Target, a MORN repeat-containing protein from Archangiaceae: MTSCKSNEGSGASSHHLSDGSSSFPRNQEPVMTVLPCVHFDELELVVSDDQYMFWKGQPFTGIAVEFFPDGTLQSEVPHVNGIRHGLVRAWHPSGQLRKESNLWYGGLHGYRREWDEQGHLVAEVLGELGIAIAEKRWDEQGRLIKDWHISPTDNLYSTLQICRKKWGQSAPPL

Starting design, a 65-residue minibinder: MTLKEFFELNPGLYITVKEIEDEGKTNYIIFVLDVKDHDAEIVVRKASSEEEAIEIIKGFVEAFQ

Predicted structure:
């Protein structure tokens, strides 16, 4: 999984290439780990058995980006085969990180974290297979104002069990 | 009307539905996505029929008007 920012910053340190031995070079193959960074305006929503983002007539694999009016990066949203997947990031207009979400095929699986303009963590949501199972929130003074965990009495608890039966072995461990 | 027919008539909704069979019953798990950040779902609902799912989705569409 690749960030458009890390692509810009990673460039020049490839001098570890070798020695002139007769080993089989792999540097002549296309670099399959470099994914396109494409503005959301270039993508098309296509509906079939689900909703997919398409680019140039194909299900999009790459990073969709959006910018503030002044040209600073607003969001990065990785996709695999038209579906949001991987580490989604969004920034404040100042350039500081605002939000980071871990997606597994469109659903929150892992943490979503949110920060204020000063870099203080203000929300932390743990998702499992698209369903929130824990949440913490803090006020501006850093005081914990919400500390919630899913329980058997919550409306989505049974839904979580259904999802676990279906996808629990396919999804990465939390 | 089926969910497929509904989405064909109402394109561009930021809603996905996953159909899951459990113990002989079909469950429709409705995920409403965060359009602002193009992020993960912000609301999740469960329906036991396509008709119920469509009614739930119509409720979200009207609320976003």
């Amino acid at each position: 999984m690749t960030s458009c920012k890390s692509n810009e910053g990673s460039g020049a340190s490839s001098h570890h290439l070798s020695d002139g031995s007769s080993s089989f070079p792999r540097n002549q193959e296309p670099v399959m780990t470099v994914l396109p960074c494409v503005h959301f305006d270039e993508l098309e929503l296509v509906v079939s058995d689900d909703q997919y983002m398409f680019w140039k007539g194909q299900p999009f694999t790459g990073i969709a980006v959006e910018f503030f009016p002044d040209g600073t990066l607003q969001s990065e949203v990785p996709h695999v085969n038209g579906i949001r997947h991987g580490l989604v990031r969004a920034w404040h207009p100042s350039g500081q990180l605002r939000k980071e979400s871990n997606l597994w095929y469109g659903g929150l699986h892992g943490y979503r974290r949110e920060w204020d303009e000063q870099g203080h963590l203000v929300a932390e949501v743990l998702g499992e297979l698209g369903i929130a199972i824990a949440e913490k929130r803090w006020d501006e003074q850093g005081r914990l104002i919400k500390d919630w965990h899913i329980s058997p009495t919550d409306n989505l608890y049974s839904t979580l069990q259904i999802c676990r039966k279906k996808w629990g072995q396919s999804a990465p461990p939390l | 009307m089926t969910l497929k027919e509904f989405f064909e008539l109402n394109p561009g909704l930021y809603i996905t539905v996953k159909e899951i069979e459990d113990e002989g019953k079909t469950n429709y798990i409705i995920f409403v996505l965060d359009v602002k950040d193009h992020d993960a779902e912000i609301v999740v609902r469960k329906a036991s029929s396509e008709e119920e799912a469509i009614e739930i989705i119509k409720g979200f569409v009207e609320a976003f008007q």

The site spans a sheet and a helical region of the target. On and beside the sheet, target R84, R98, K99 and R112 form a basic patch facing an acidic binder loop. The helical region offers target T159, I162, K165 and W167 to the binder's strands.

All structures and outcomes here are computed predictions, untested by experiment. Each mutant is made from, and compared with, the best design so far, called the template.

If D39->W were adopted, would it be worth keeping? No, predicted binding declines. In the binder's acidic loop, D39 forms salt bridges with target K99 and R112 and hydrogen-bonds to target S101. With tryptophan, the binder cannot be placed reliably, plausibly because a bulky neutral ring is a poor substitute for an acid among these positive charges.

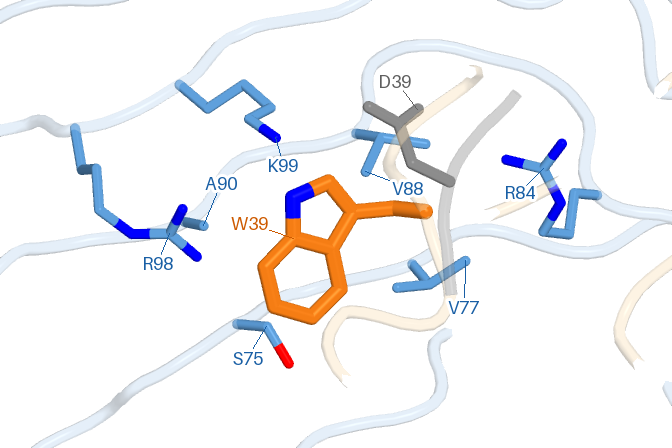
D39->W near target R84, R98 and K99, with the old side chain gray, the new one orange and target residues blue. Throughout, dashed lines are the polar contacts of just the one model drawn; some don't hold up in repeat predictions, and the text doesn't count them.

Does K46->L improve or worsen binding? It is predicted to worsen it. On the binder's third strand, K46 hydrogen-bonds to target S158, whereas leucine only grazes target T159. The shorter, branched side chain may reach the helix less well, though contacts also change elsewhere, with binder E41 losing its hold on target L108 and G130.

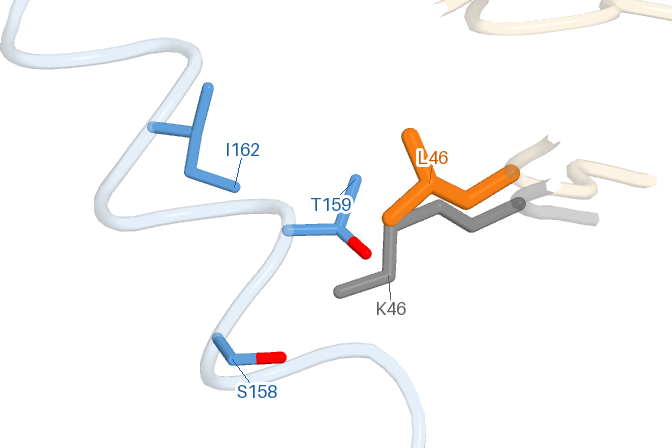
K46->L beside target S158, T159 and I162.

Does F31->Y sacrifice binding strength? Yes, the predicted loss is large. F31, on the binder's second strand, rests against target G130, and the tyrosine mutant has no dependable bound arrangement. The swap adds only a hydroxyl, which suggests that this spot lacks either room or a partner for a polar group.

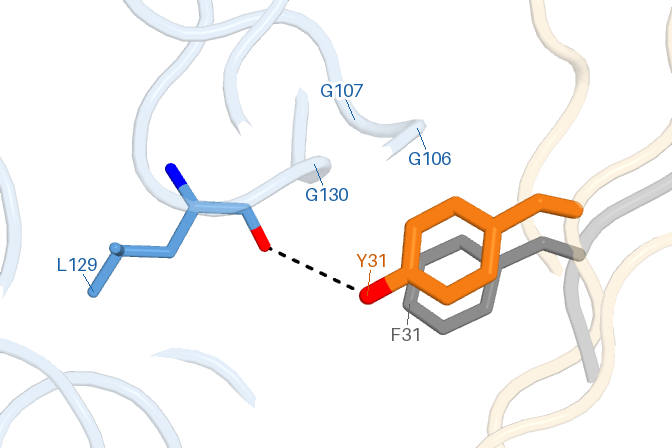
F31->Y near target G106, G107, L129 and G130.

Would H38->P be worth keeping? Yes, modelled binding improves, and this mutant becomes the template. Proline retains histidine's contact with target F40 and its backbone hydrogen bond to target R84, while trading a hydrogen bond to target E66 for packing. Its ring may brace the binder loop in a useful shape.

The whole binder also shifts. Its Y14 and N27 now meet target L45 and I162 respectively, while its I29 and F31 leave target T159 and G130, so the benefit need not be purely local.

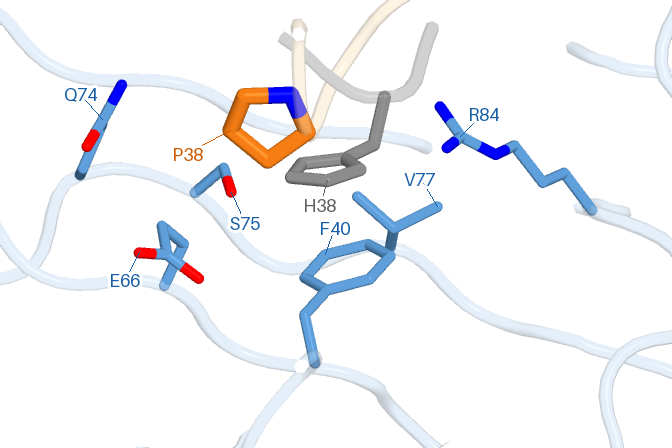
H38->P among target F40, E66 and R84.

Is binding better or worse with A40->R? Far worse, the prediction says. In the template, binder loop residue A40 hydrogen-bonds through its backbone to target R84. With arginine, no convincing placement emerges. A long, positive side chain probably fits badly so near target R84 and K99.

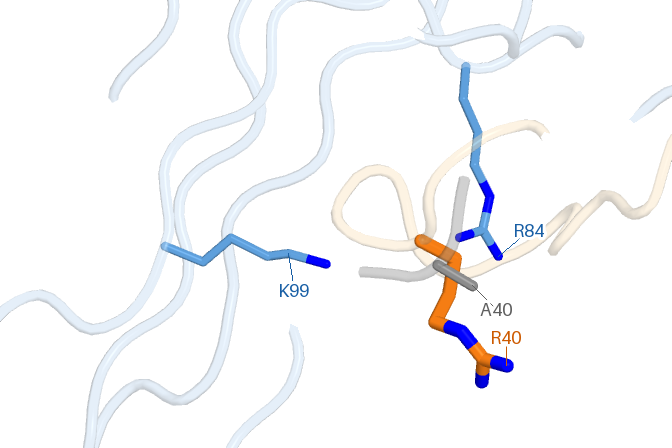
A40->R, laid onto the template's pose, near target R84 and K99.

Does I20->V cost binding strength? No, predicted strength improves, and the swap joins the template. On the binder's first strand, valine touches target I162, K166 and W167 just as isoleucine does, and binder I29 gains contact with target W167. Trimming a methyl group may let the strands settle more snugly against the helix.

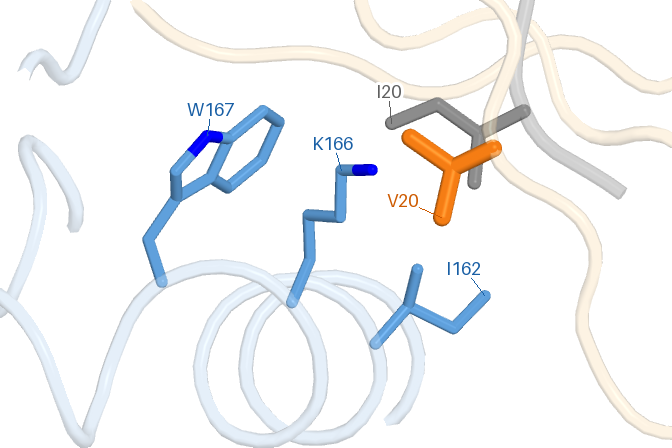
I20->V against target I162, K166 and W167.

If Y14->P and D39->E were adopted together, would they be worth keeping? Yes, computed binding improves, and both are carried forward. At binder loop position 14, proline gives up tyrosine's packing against target L45 and Q51 but retains the backbone hydrogen bond to Q51.

At binder position 39, glutamate keeps the salt bridges to target R98 and K99, loses a backbone hydrogen bond to K99 and adds contact with target S75. The longer acid may reach the basic patch more comfortably, but neither swap can be credited alone.

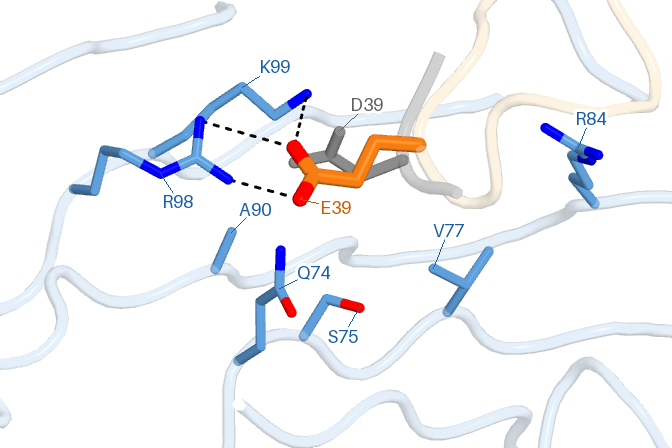
D39->E near target S75, R98 and K99.

Do P14->H and F31->L improve or worsen binding? They are expected to worsen it. Histidine adds packing against target V47 and Q51. However, binder F31 now lies against target S23, F24 and W167, and leucine finds no lasting contact there. Binder V20 also loses target W167, and binder E23 its salt bridge to target K165. Removing the aromatic ring is a plausible cause, although the paired swaps leave that unproven.

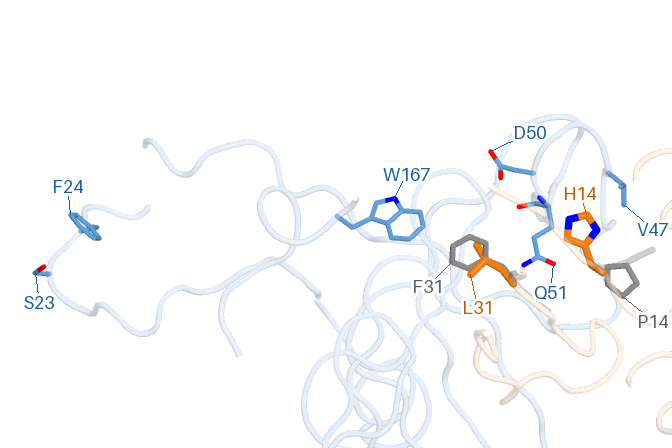
P14->H and F31->L with target V47, Q51, S23, F24 and W167.

Do I29->W and A40->D sacrifice binding strength? Yes, predicted strength falls sharply. On the binder's second strand, tryptophan exchanges isoleucine's contact with target W167 for target T159, I162 and C163. Aspartate keeps the backbone bond to target R84 and adds a salt bridge to target K99.

Meanwhile, binder V20 loses target K166 and W167, binder D22 loses its salt bridge to target K165, and binder E39 comes close to the like-charged target E66. The new contacts seem to displace better ones, and either swap could be responsible.

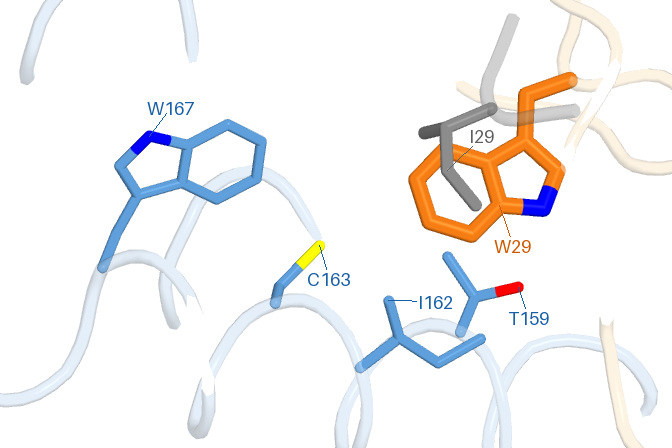
I29->W beside target T159, I162, C163 and W167.

Would K18->D be worth adopting? Not especially, since predicted binding barely changes, and the template stays. On the binder's first strand, K18 only brushes target S22 and W167. Aspartate hydrogen-bonds to the former and packs against the latter, but binder V20 loses its own contact with target W167, perhaps cancelling the gain.

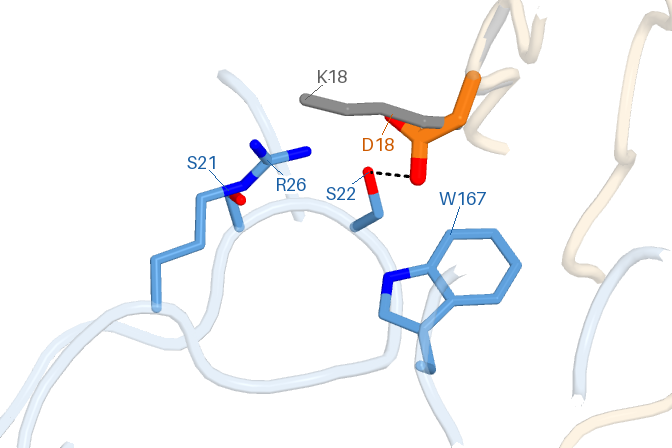
K18->D near target S22, R26 and W167.

Do V44->Q and K46->S help or harm binding? In the prediction, they harm it. On the binder's third strand, V44 sits against target G130 and I131, whereas glutamine merely skims these and their neighbors. Serine touches and hydrogen-bonds to target T159 but lacks lysine's packing against target S158 and I162. Looser packing along this strand is a likely explanation, with each swap's share unknown.

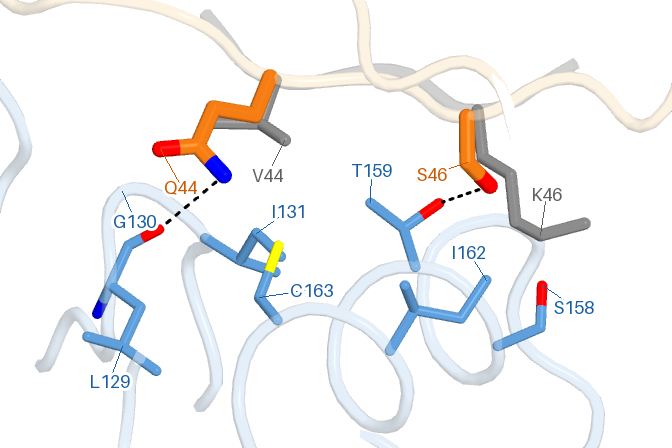
V44->Q and K46->S with target G130, I131, S158, T159 and I162.

Does K46->Q give up binding strength? No, modelled strength is preserved, though the template keeps lysine. Glutamine hydrogen-bonds to target S158 and T159 and still packs against T159, while dropping target I162. A positive charge therefore seems unnecessary at this binder position.

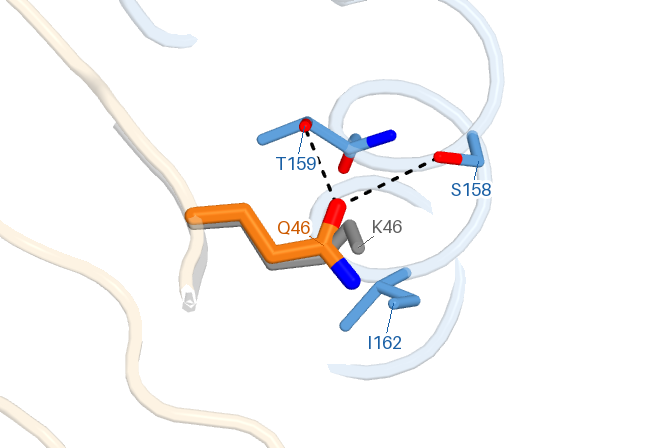
K46->Q beside target S158, T159 and I162.

If A40->S and K46->M were adopted, would they earn their place? Not particularly, as expected binding is about the same, and neither is carried forward. Serine retains the backbone bond to target R84 and adds another hydrogen bond to it. Methionine covers target S158, T159 and I162 as lysine does. Reach and shape may matter more than polarity at binder position 46, although leucine's poorer result comes from before the binder's shift.

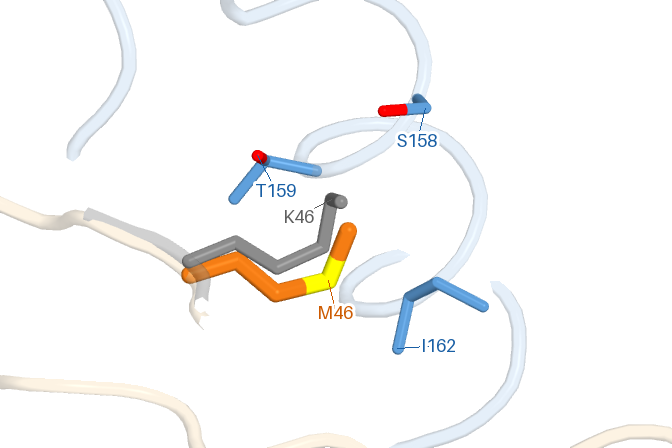
K46->M beside target S158, T159 and I162.

Does K36->Y improve or worsen binding? Neither, as the prediction looks neutral, and the template is unchanged. Lysine and tyrosine alike make only glancing contact with target F40, so this binder loop position appears peripheral. A new hydrogen bond between binder T16 and target D50 brings no evident benefit.

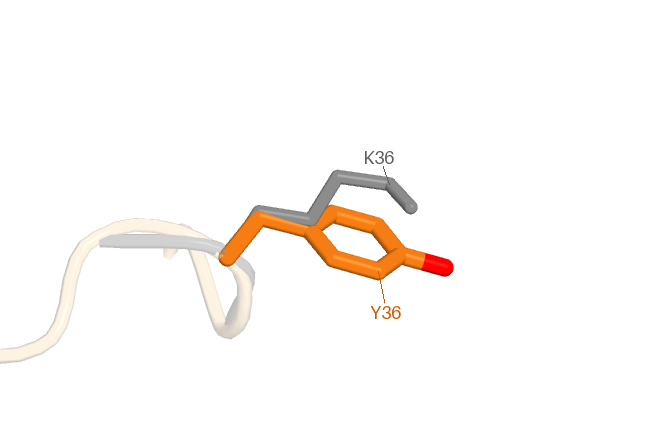
K36->Y, with no target residue close enough to be drawn.

Does K18->T sacrifice binding strength? No, computed strength holds about level, and the template stays. Threonine turns lysine's faint touch on target W167 into packing, while binder V20 loses contact with that residue. As with aspartate, one contact seems to be traded for another.

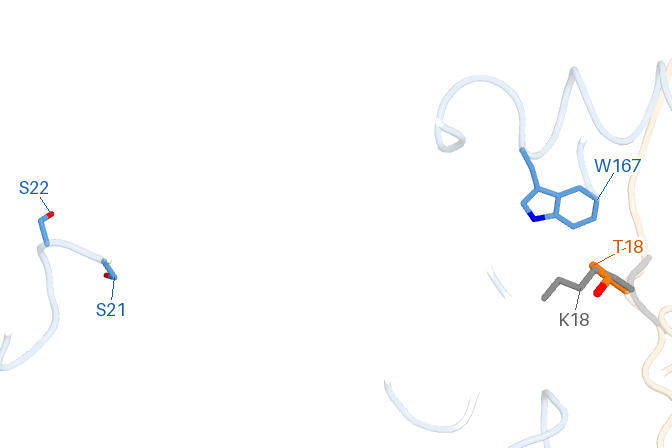
K18->T near target S21, S22 and W167.

Would A40->E be worth keeping? No, predicted binding declines. Glutamate preserves alanine's backbone hydrogen bond to target R84, and binder T16 and E39 gain hydrogen bonds to target D50 and K99 respectively, so the contacts do not explain the decline. Taken together, the swaps at binder position 40 suggest a preference for a small, uncharged residue.

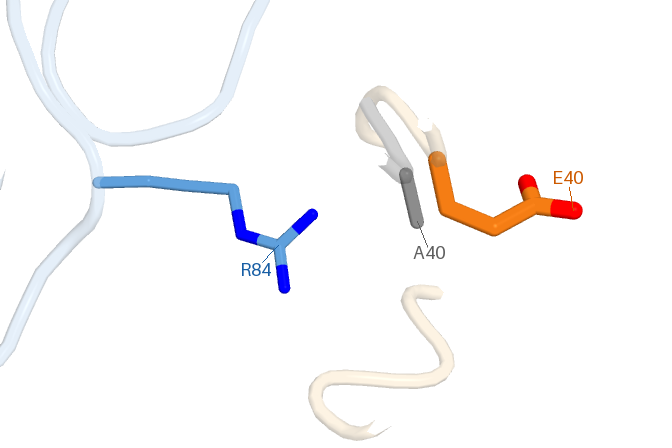
A40->E beside target R84.

The best design overall combines Y14->P, I20->V, H38->P and D39->E. It is predicted to bind far better than the start, and its interface is modelled with confidence.

Its sequence: MTLKEFFELNPGLPITVKEVEDEGKTNYIIFVLDVKDPEAEIVVRKASSEEEAIEIIKGFVEAFQ

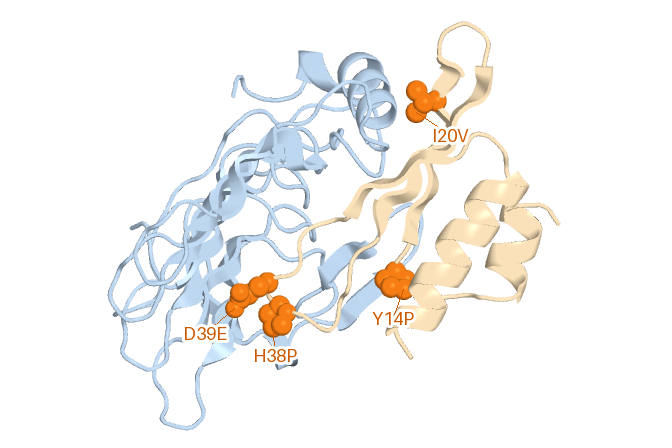
The whole final complex, with the target pale blue, the binder pale orange and the side chains that differ from the start as orange spheres.

Against this target's basic patch, the predictions favor an acidic binder loop with proline at 38 and a small, neutral residue at 40. The loop's backbone hydrogen-bonds to target R84, while binder E39 pairs with target R98 and K99, and binder E41 with target R112. In a separate loop, binder P14 holds target Q51 through its backbone.

Along the target's helix, they favor modest hydrophobic side chains at binder positions 20 and 29, with binder D22 and E23 facing target K165. Binder position 31 suits phenylalanine, against target F24 and W167, and position 44 suits valine, against target G130 and I131. Binder position 46 accepts long, flexible lysine, glutamine or methionine, while 18 and 36 tolerate the swaps tried.

On the binder, the predictions advise against tryptophan at 39, a large or charged residue at 40, tyrosine at 31 and leucine at 46. Tryptophan at 29, leucine at 31 and glutamine at 44 are also suspect, though each appears only alongside another swap.